# Editing a nanobody against a sulfurtransferase

A binder at this site on a sulfurtransferase faces a mixed chemical problem. Helices present aromatic rings beside positive charges, while the neighboring loops offer an acid, polar side chains and exposed backbone. All structures here are modeled, and each verdict on binding is a prediction drawn from them, not a measurement.

Target sequence: MPSKTPLPSENAADPNYKAAPPLDKEGYLKNLSDWSPEAATWIAEKEGITLTDAHWEVIQLLRAFYNAFDHAPNNRVLVKYCAQNLGAERVSSAWLMQLFGGSPAKTAAKLAGLPRPTHCL

Starting nanobody: QLQLVESGGGLVQPGGSLRLSCEASGFIDGIEEIGWYRQAPGKQRELVAFIEIDGNTGYADSVKGRFTISRDNAKNTVYLQMNSLRPEDTAIYYCAALVDRRGIIRRYWGKGTPVTVSS

This is the structural model for those sequences.
């Protein structure tokens, strides 16, 4: 069984290996401009998340939110913003927890290449 | 209908302190956070600090440890205490509110209060 969270140095010889994006010690991308779909996939794999179309929709919305409002949303604002843009029937706190786990805003911001929400800039 | 009025700006020497106030009035329902932004001449407006409705705060790295944001809910007022001021803090400071109106998140701006840090 392949490891679910391989260390970058352990995978350096793998021909399919993607280098770790430049992350801080808490797993956040150091520079927003270094974000890519490939970086998001690498981070998701480390977090044990398989990215689906729903994940990508939320990730894109978080990046749009940051461009509009200059910081990552907390959980409360994230639910509202996603409901506004994806439809209130689809979106709930539970739905976001299904996608991103118990800290959806924190995990989704990490995958979107955004700074840590609300607790640290 | 929501109005944000900043006050407390002025001229101060390097190393000095100022306390900015942002009073929210009118239709204040739905405010999710209030933040302070600043814009120096010829530069982009940047977020300085914010406080969310539940009390969580955030700061830009350039001001962390020197500026403190706080809130007085009874007065619908948010404060920015600015200590150890530097010439690079010179800017127009704007209060902004992130507001939920019937499921639509919008940002509302105050008019700004100028701060000049100079000998």
């Amino acid at each position: 069984m392949p490891s679910k969270t391989p260390l970058p140095s352990e995978n350096a010889a793998d021909p399919n290996y993607k280098a770790a994006p430049p992350l801080d010690k808490e797993g956040y991308l150091k520079n927003l401009s270094d974000w890519s779909p490939e970086a998001a996939t690498w981070i998701a794999e480390k977090e044990g998340i398989t990215l689906t179309d729903a994940h990508w929709e939320v990730i894109q919305l978080l990046r749009a939110f940051y461009n509009a409002f200059d910081h990552a949303p907390n959980n409360r604002v994230l639910v509202k913003y996603c409901a506004q843009n994806l439809g209130a029937e689809r979106v709930s706190s539970a739905w976001l927890m299904q996608l991103f786990g118990g800290s959806p805003a924190k995990t989704a911001a990490k995958l979107a290449g955004l700074p840590r929400p609300t607790h640290c800039l | 209908q929501l109005q944000l009025v900043e006050s407390g700006g002025g001229l101060v020497q390097p190393g000095g302190s100022l306390r900015l106030s942002c009073e929210a009035s009118g239709f204040i329902d739905g405010i999710e956070e209030i933040g302070w932004y600043r814009q120096a001449p010829g530069k982009q407006r940047e977020l300085v600090a914010f406080i969310e409705i539940d009390g969580n705060t955030g700061y830009a790295d350039s001001v962390k440890g020197r500026f403190t944001i706080s809130r007085d809910n009874a007065k619908n007022t948010v404060y920015l205490q600015m200590n150890s001021l530097r010439p690079e803090d010179t800017a127009i400071y704007y209060c902004a509110a992130l507001v939920d109106r019937r499921g639509i998140i919008r940002r509302y701006w105050g008019k700004g209060t100028p701060v000049t840090v100079s000998s």

Numbering runs sequentially along each chain, not by an antibody scheme. At the start, binder Glu32 pairs with target Arg76 and Lys80, and binder Arg107 with target Asp70. Binder Leu98 and Ile105 rest against target Phe69, while binder Glu33, Leu47 and Phe50 surround target His71. Each candidate edits the current lead, the best binder so far.

## Glycine in place of Tyr59, glutamine in place of Arg106

Neither Tyr59 in CDR2 nor Arg106 in CDR3 holds a steady target contact. The double variant is thought to leave the binder better able to bind, and it becomes the current lead.

The Gly59 backbone hydrogen-bonds to target His119, while Gln106 finds no regular partner. Elsewhere, binder Arg45 gains a salt bridge to target Asp70, and binder Ile104 meets target Gln84. The binder may sit a little differently, but neither edit can be credited alone.

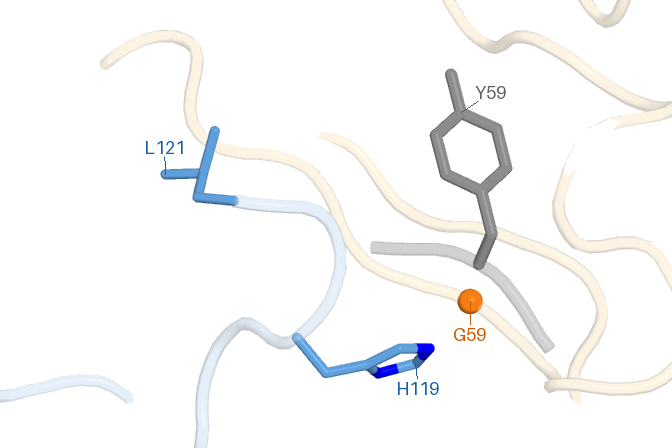
Glycine (orange) in place of binder Tyr59 (gray), with target His119 and Leu121 (blue). Only one of the repeated predictions is pictured each time, with dashes for its possible hydrogen bonds; some don't hold up in repeat predictions, and the text doesn't count them.

## Tryptophan in place of Asp100

Asp100 in CDR3 lies against target Lys80 and forms a salt bridge with it. Tryptophan here is predicted to favor binding, and the edit is kept.

Trp100 gives up the salt bridge but still touches the lysine. Binder Leu98 now reaches target Phe65, and the Gly59 backbone bonds to target Thr118. A broad ring covering the lysine's hydrocarbon stem may be worth more than a second acid, since binder Glu32 already answers that charge.

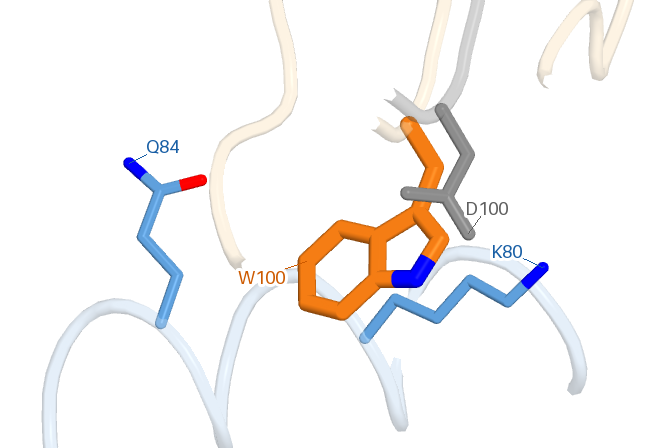
Tryptophan in place of binder Asp100, with target Lys80 and Gln84.

## Arginine in place of Gly59

Gly59 bonds through its backbone to target Thr118. Against the current lead, arginine likely ties on binding and is not adopted. Arg59 makes no lasting contact, which suggests that the backbone bond contributes little.

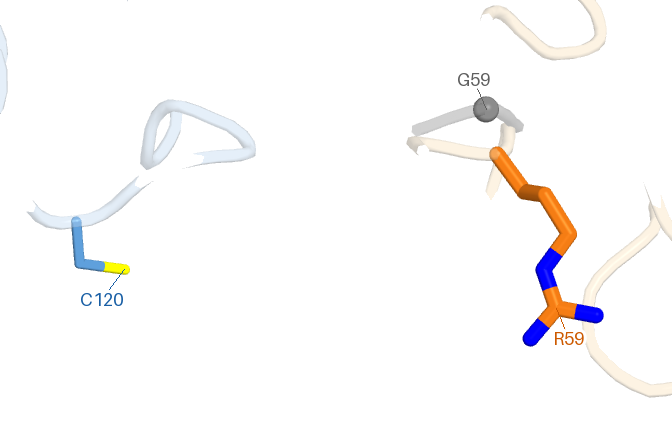
Arginine in place of binder Gly59, with target Cys120.

## Asparagine in place of Gly58

Gly58 in CDR2 only grazes target Thr118 and Cys120. The asparagine variant is expected to bind better, and it becomes the current lead.

Asn58 brushes the target loop from Pro117 through Cys120. A small polar side chain may fit this loop better than bare backbone, though such light contacts do not fully explain the gain.

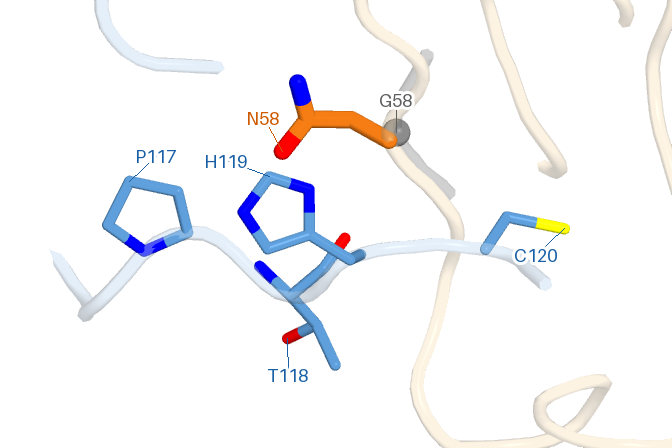
Asparagine in place of binder Gly58, with target Pro117 through Cys120.

## Arginine in place of Glu32, alanine in place of Gly103

Glu32 in CDR1 forms salt bridges with target Arg76 and Lys80 and touches target Val77. Gly103 in CDR3 skims target Gln84. Together, the edits are predicted to strongly disfavor binding, and both are dropped.

No reliable bound arrangement emerges. Repulsion between the new arginine and the target's positive charges is a plausible cause, but the alanine may also contribute.

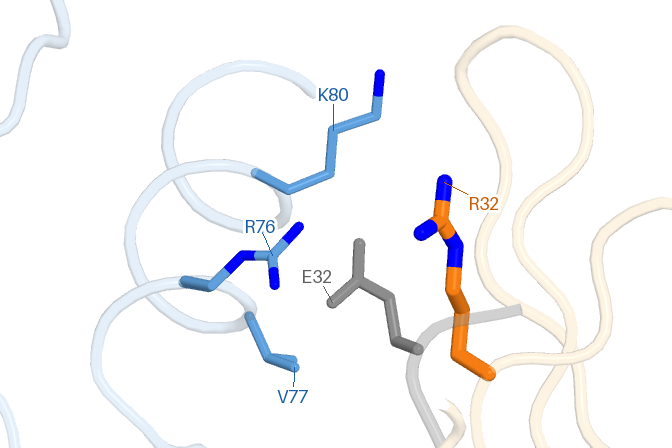
Arginine in place of binder Glu32, with target Arg76, Val77 and Lys80.

## Leucine in place of Ile53

Ile53 in CDR2 rests on target Arg76. Leucine likely ties with the current lead on binding, so isoleucine stays. Leu53 makes only glancing contact with the arginine, implying that close packing here matters little.

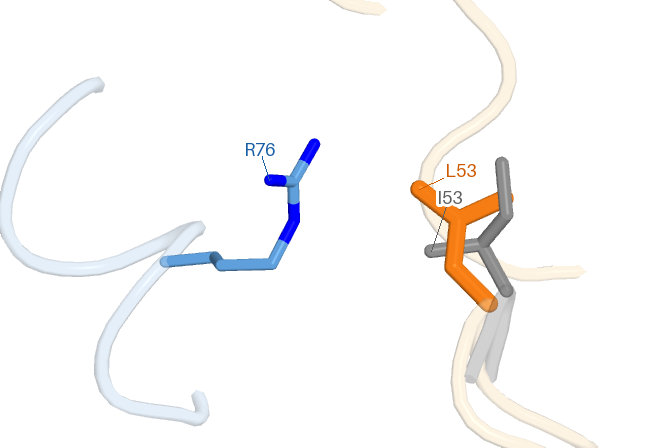
Leucine in place of binder Ile53, with target Arg76.

## Tyrosine in place of Gly59

Gly59 shares a backbone-to-backbone hydrogen bond with target Thr118. Restoring the original tyrosine is thought to leave the binder just as able to bind, and glycine remains.

Tyr59 has no steady partner, but binder Asn58 settles against target Thr118, perhaps compensating. In this setting, glycine appears to offer no advantage of its own.

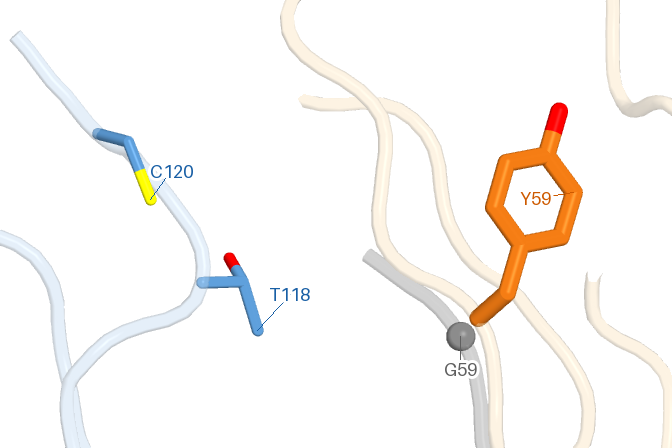
Tyrosine in place of binder Gly59, with target Thr118 and Cys120.

## Threonine in place of Phe50, valine in place of Asn58

In CDR2, Phe50 leans on target His71, and Asn58 lightly meets target Pro117 through Cys120. The paired edits disfavor binding in the model and are discarded.

Thr50 scarcely reaches the histidine, and Val58 grazes only target Thr118. Reduced coverage at either spot could explain the loss.

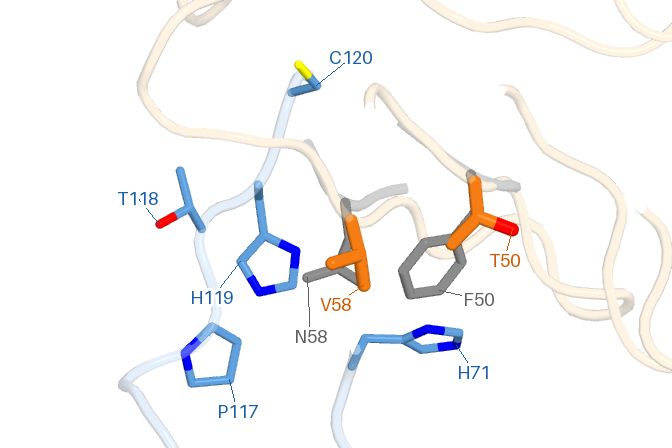
Threonine and valine in place of binder Phe50 and Asn58, with target His71 and Pro117 through Cys120.

## Aspartate in place of Glu52

Glu52 in CDR2 touches and hydrogen-bonds to target Asn74. Against the current lead, aspartate likely ties on binding and is not kept.

The shorter acid preserves the hydrogen bond, which may be sufficient. Elsewhere, binder Leu98 gains contact with target Val77, while binder Arg107 loses its bond to the backbone of target Phe69.

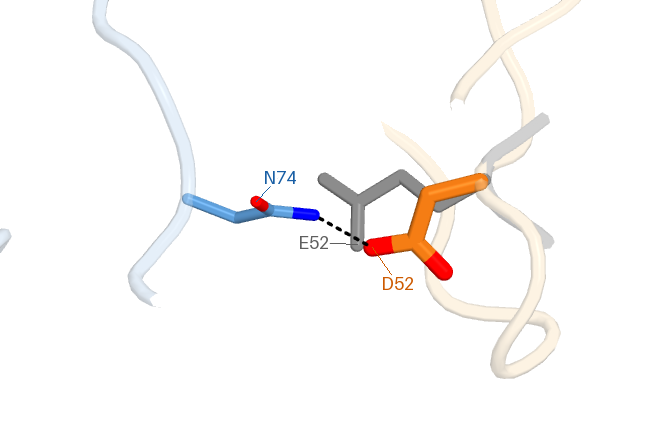
Aspartate in place of binder Glu52, with target Asn74.

## Glutamine in place of Ile104

Ile104 in CDR3 sits against target Gln84. The glutamine variant is expected to bind about as well, leaving the current lead unchanged. Gln104 keeps the contact, so this spot apparently does not require a hydrophobic side chain.

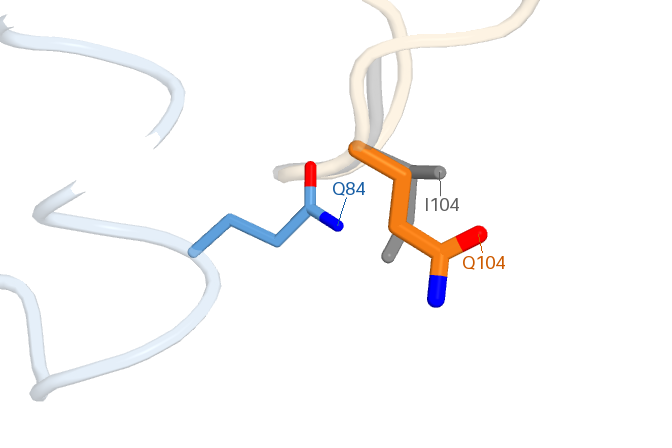
Glutamine in place of binder Ile104, with target Gln84.

## Methionine in place of Gly59

Gly59 meets the target through the backbone of Thr118. Methionine here has a neutral predicted influence on binding and is set aside. Like arginine and tyrosine, it holds no steady contact, again suggesting that the backbone bond is dispensable.

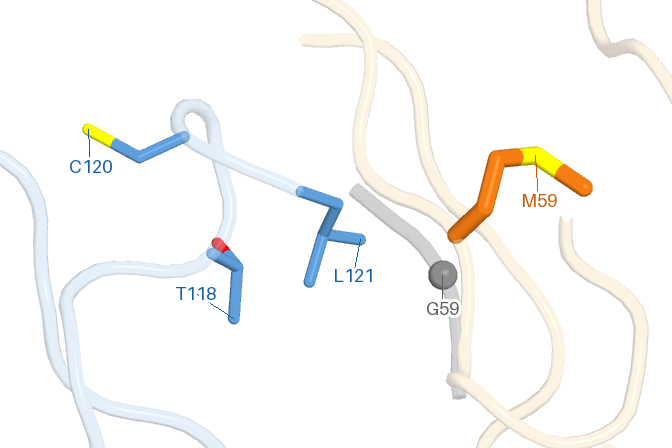
Methionine in place of binder Gly59, with target Thr118, Cys120 and Leu121.

## Threonine in place of Trp100, tyrosine in place of Ile105

In CDR3, Trp100 covers target Lys80. Ile105 nestles against target Phe69 and Tyr81, and its backbone bonds to target Gln84. Against the current lead, this candidate likely loses heavily on binding and is dropped.

The model cannot place the binder with confidence. Threonine removes a broad packing surface, and tyrosine may crowd the target's rings, but their effects cannot be separated.

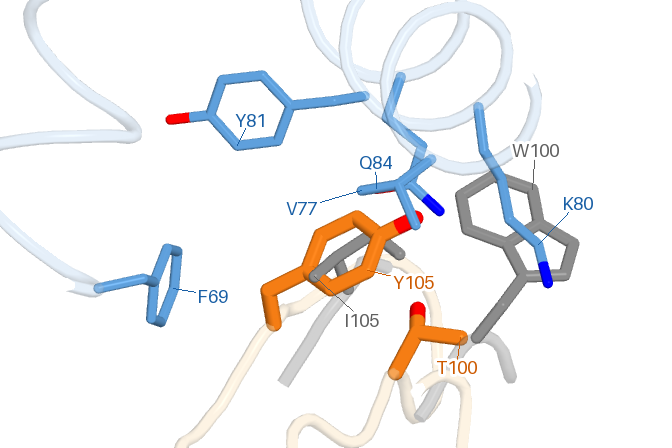
Threonine and tyrosine in place of binder Trp100 and Ile105, with target Phe69, Lys80, Tyr81 and Gln84.

## Methionine in place of Ile53

Ile53 lies along target Arg76. The methionine variant is thought to be equally able to bind, and isoleucine is retained. Like leucine, Met53 only brushes the arginine, so the exact shape of this hydrophobic side chain seems unimportant.

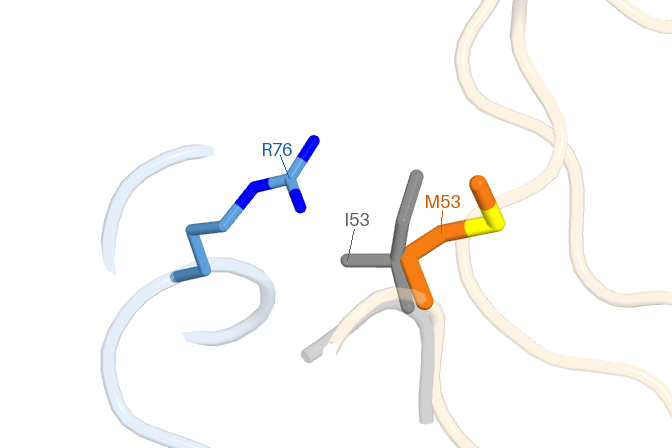
Methionine in place of binder Ile53, with target Arg76.

## Leucine in place of Phe50

Phe50 presses against target His71. Leucine here is predicted to be neutral for binding and is not carried forward.

Leu50 still covers the histidine, suggesting that nonpolar bulk can serve without a ring. Binder Leu98 gains contact with target Val77, while binder Leu47 loses contact with target Asp70.

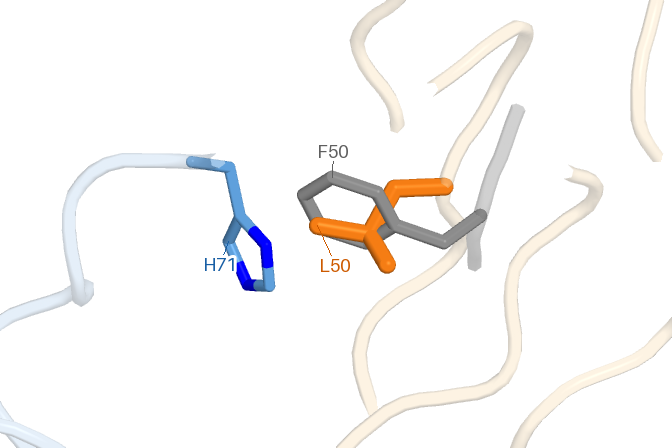
Leucine in place of binder Phe50, with target His71.

## Tryptophan in place of Glu32

Glu32 pairs with target Arg76 and Lys80, beside target Val77. Tryptophan likely loses to the current lead on binding by a wide margin, so glutamate stays.

No dependable complex is found. This single edit ties the loss to position 32, probably through removal of the salt bridges, though added bulk may also interfere.

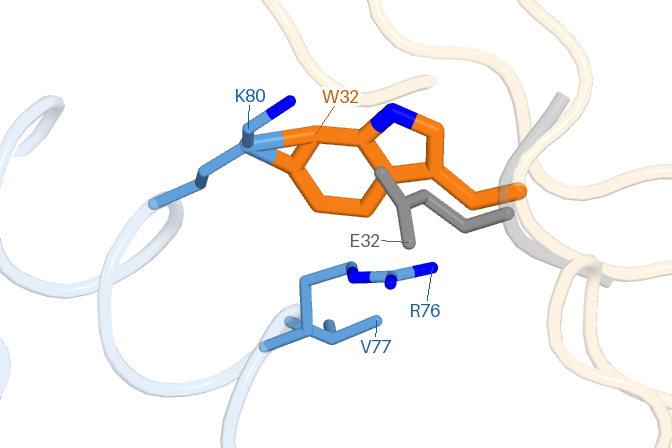
Tryptophan in place of binder Glu32, with target Arg76, Val77 and Lys80.

## Asparagine in place of Glu33

Glu33 in CDR1 touches and hydrogen-bonds to target His71. The asparagine variant is expected to leave the binder just as able to bind, and the current lead stands.

Asn33 hardly reaches the histidine, while binder Leu98 picks up target Val77. Either the hydrogen bond is worth little or the new packing offsets its loss.

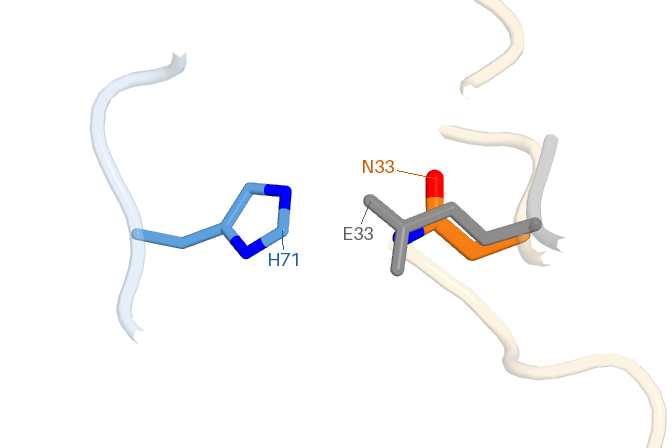
Asparagine in place of binder Glu33, with target His71.

## The resulting design

The best design carries asparagine in place of Gly58, glycine in place of Tyr59, tryptophan in place of Asp100 and glutamine in place of Arg106. It is predicted to bind far better than the starting nanobody, and its interface is modeled with confidence.

Final sequence: QLQLVESGGGLVQPGGSLRLSCEASGFIDGIEEIGWYRQAPGKQRELVAFIEIDGNTNGADSVKGRFTISRDNAKNTVYLQMNSLRPEDTAIYYCAALVWRRGIIQRYWGKGTPVTVSS

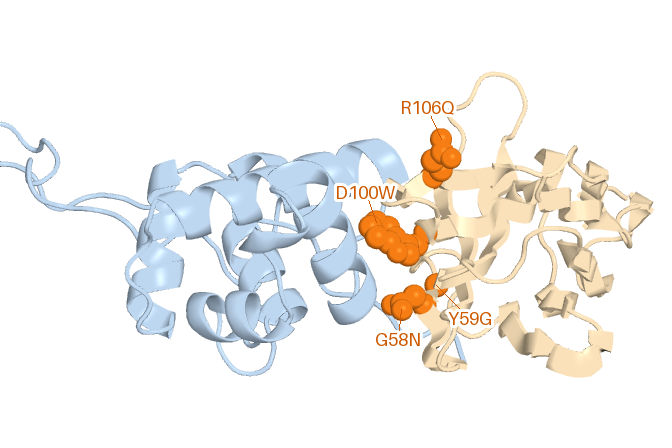
The final complex, with the target pale blue, the binder pale orange and the changed side chains as orange spheres.

## What this target asks of a binder

Along the target's helices, the predictions favor glutamate at binder position 32, facing Arg76 and Lys80, and tryptophan over aspartate at binder position 100. The favored design also keeps binder Leu98 and Ile105 on the aromatic patch around target Phe69, and binder Tyr37 and Arg107 at target Asp70 and the adjacent backbone, although none of these four is edited alone.

At the target's loops, the predictions favor asparagine over glycine at binder position 58 and accept phenylalanine or leucine at binder position 50, against target His71. Either acid serves at binder position 52, opposite target Asn74. Binder positions 33, 53, 59 and 104 tolerate the replacements tried.

The predictions argue against a bulky or positive residue at binder position 32, against shrinking 100 while enlarging 105, and against combining threonine at 50 with valine at 58.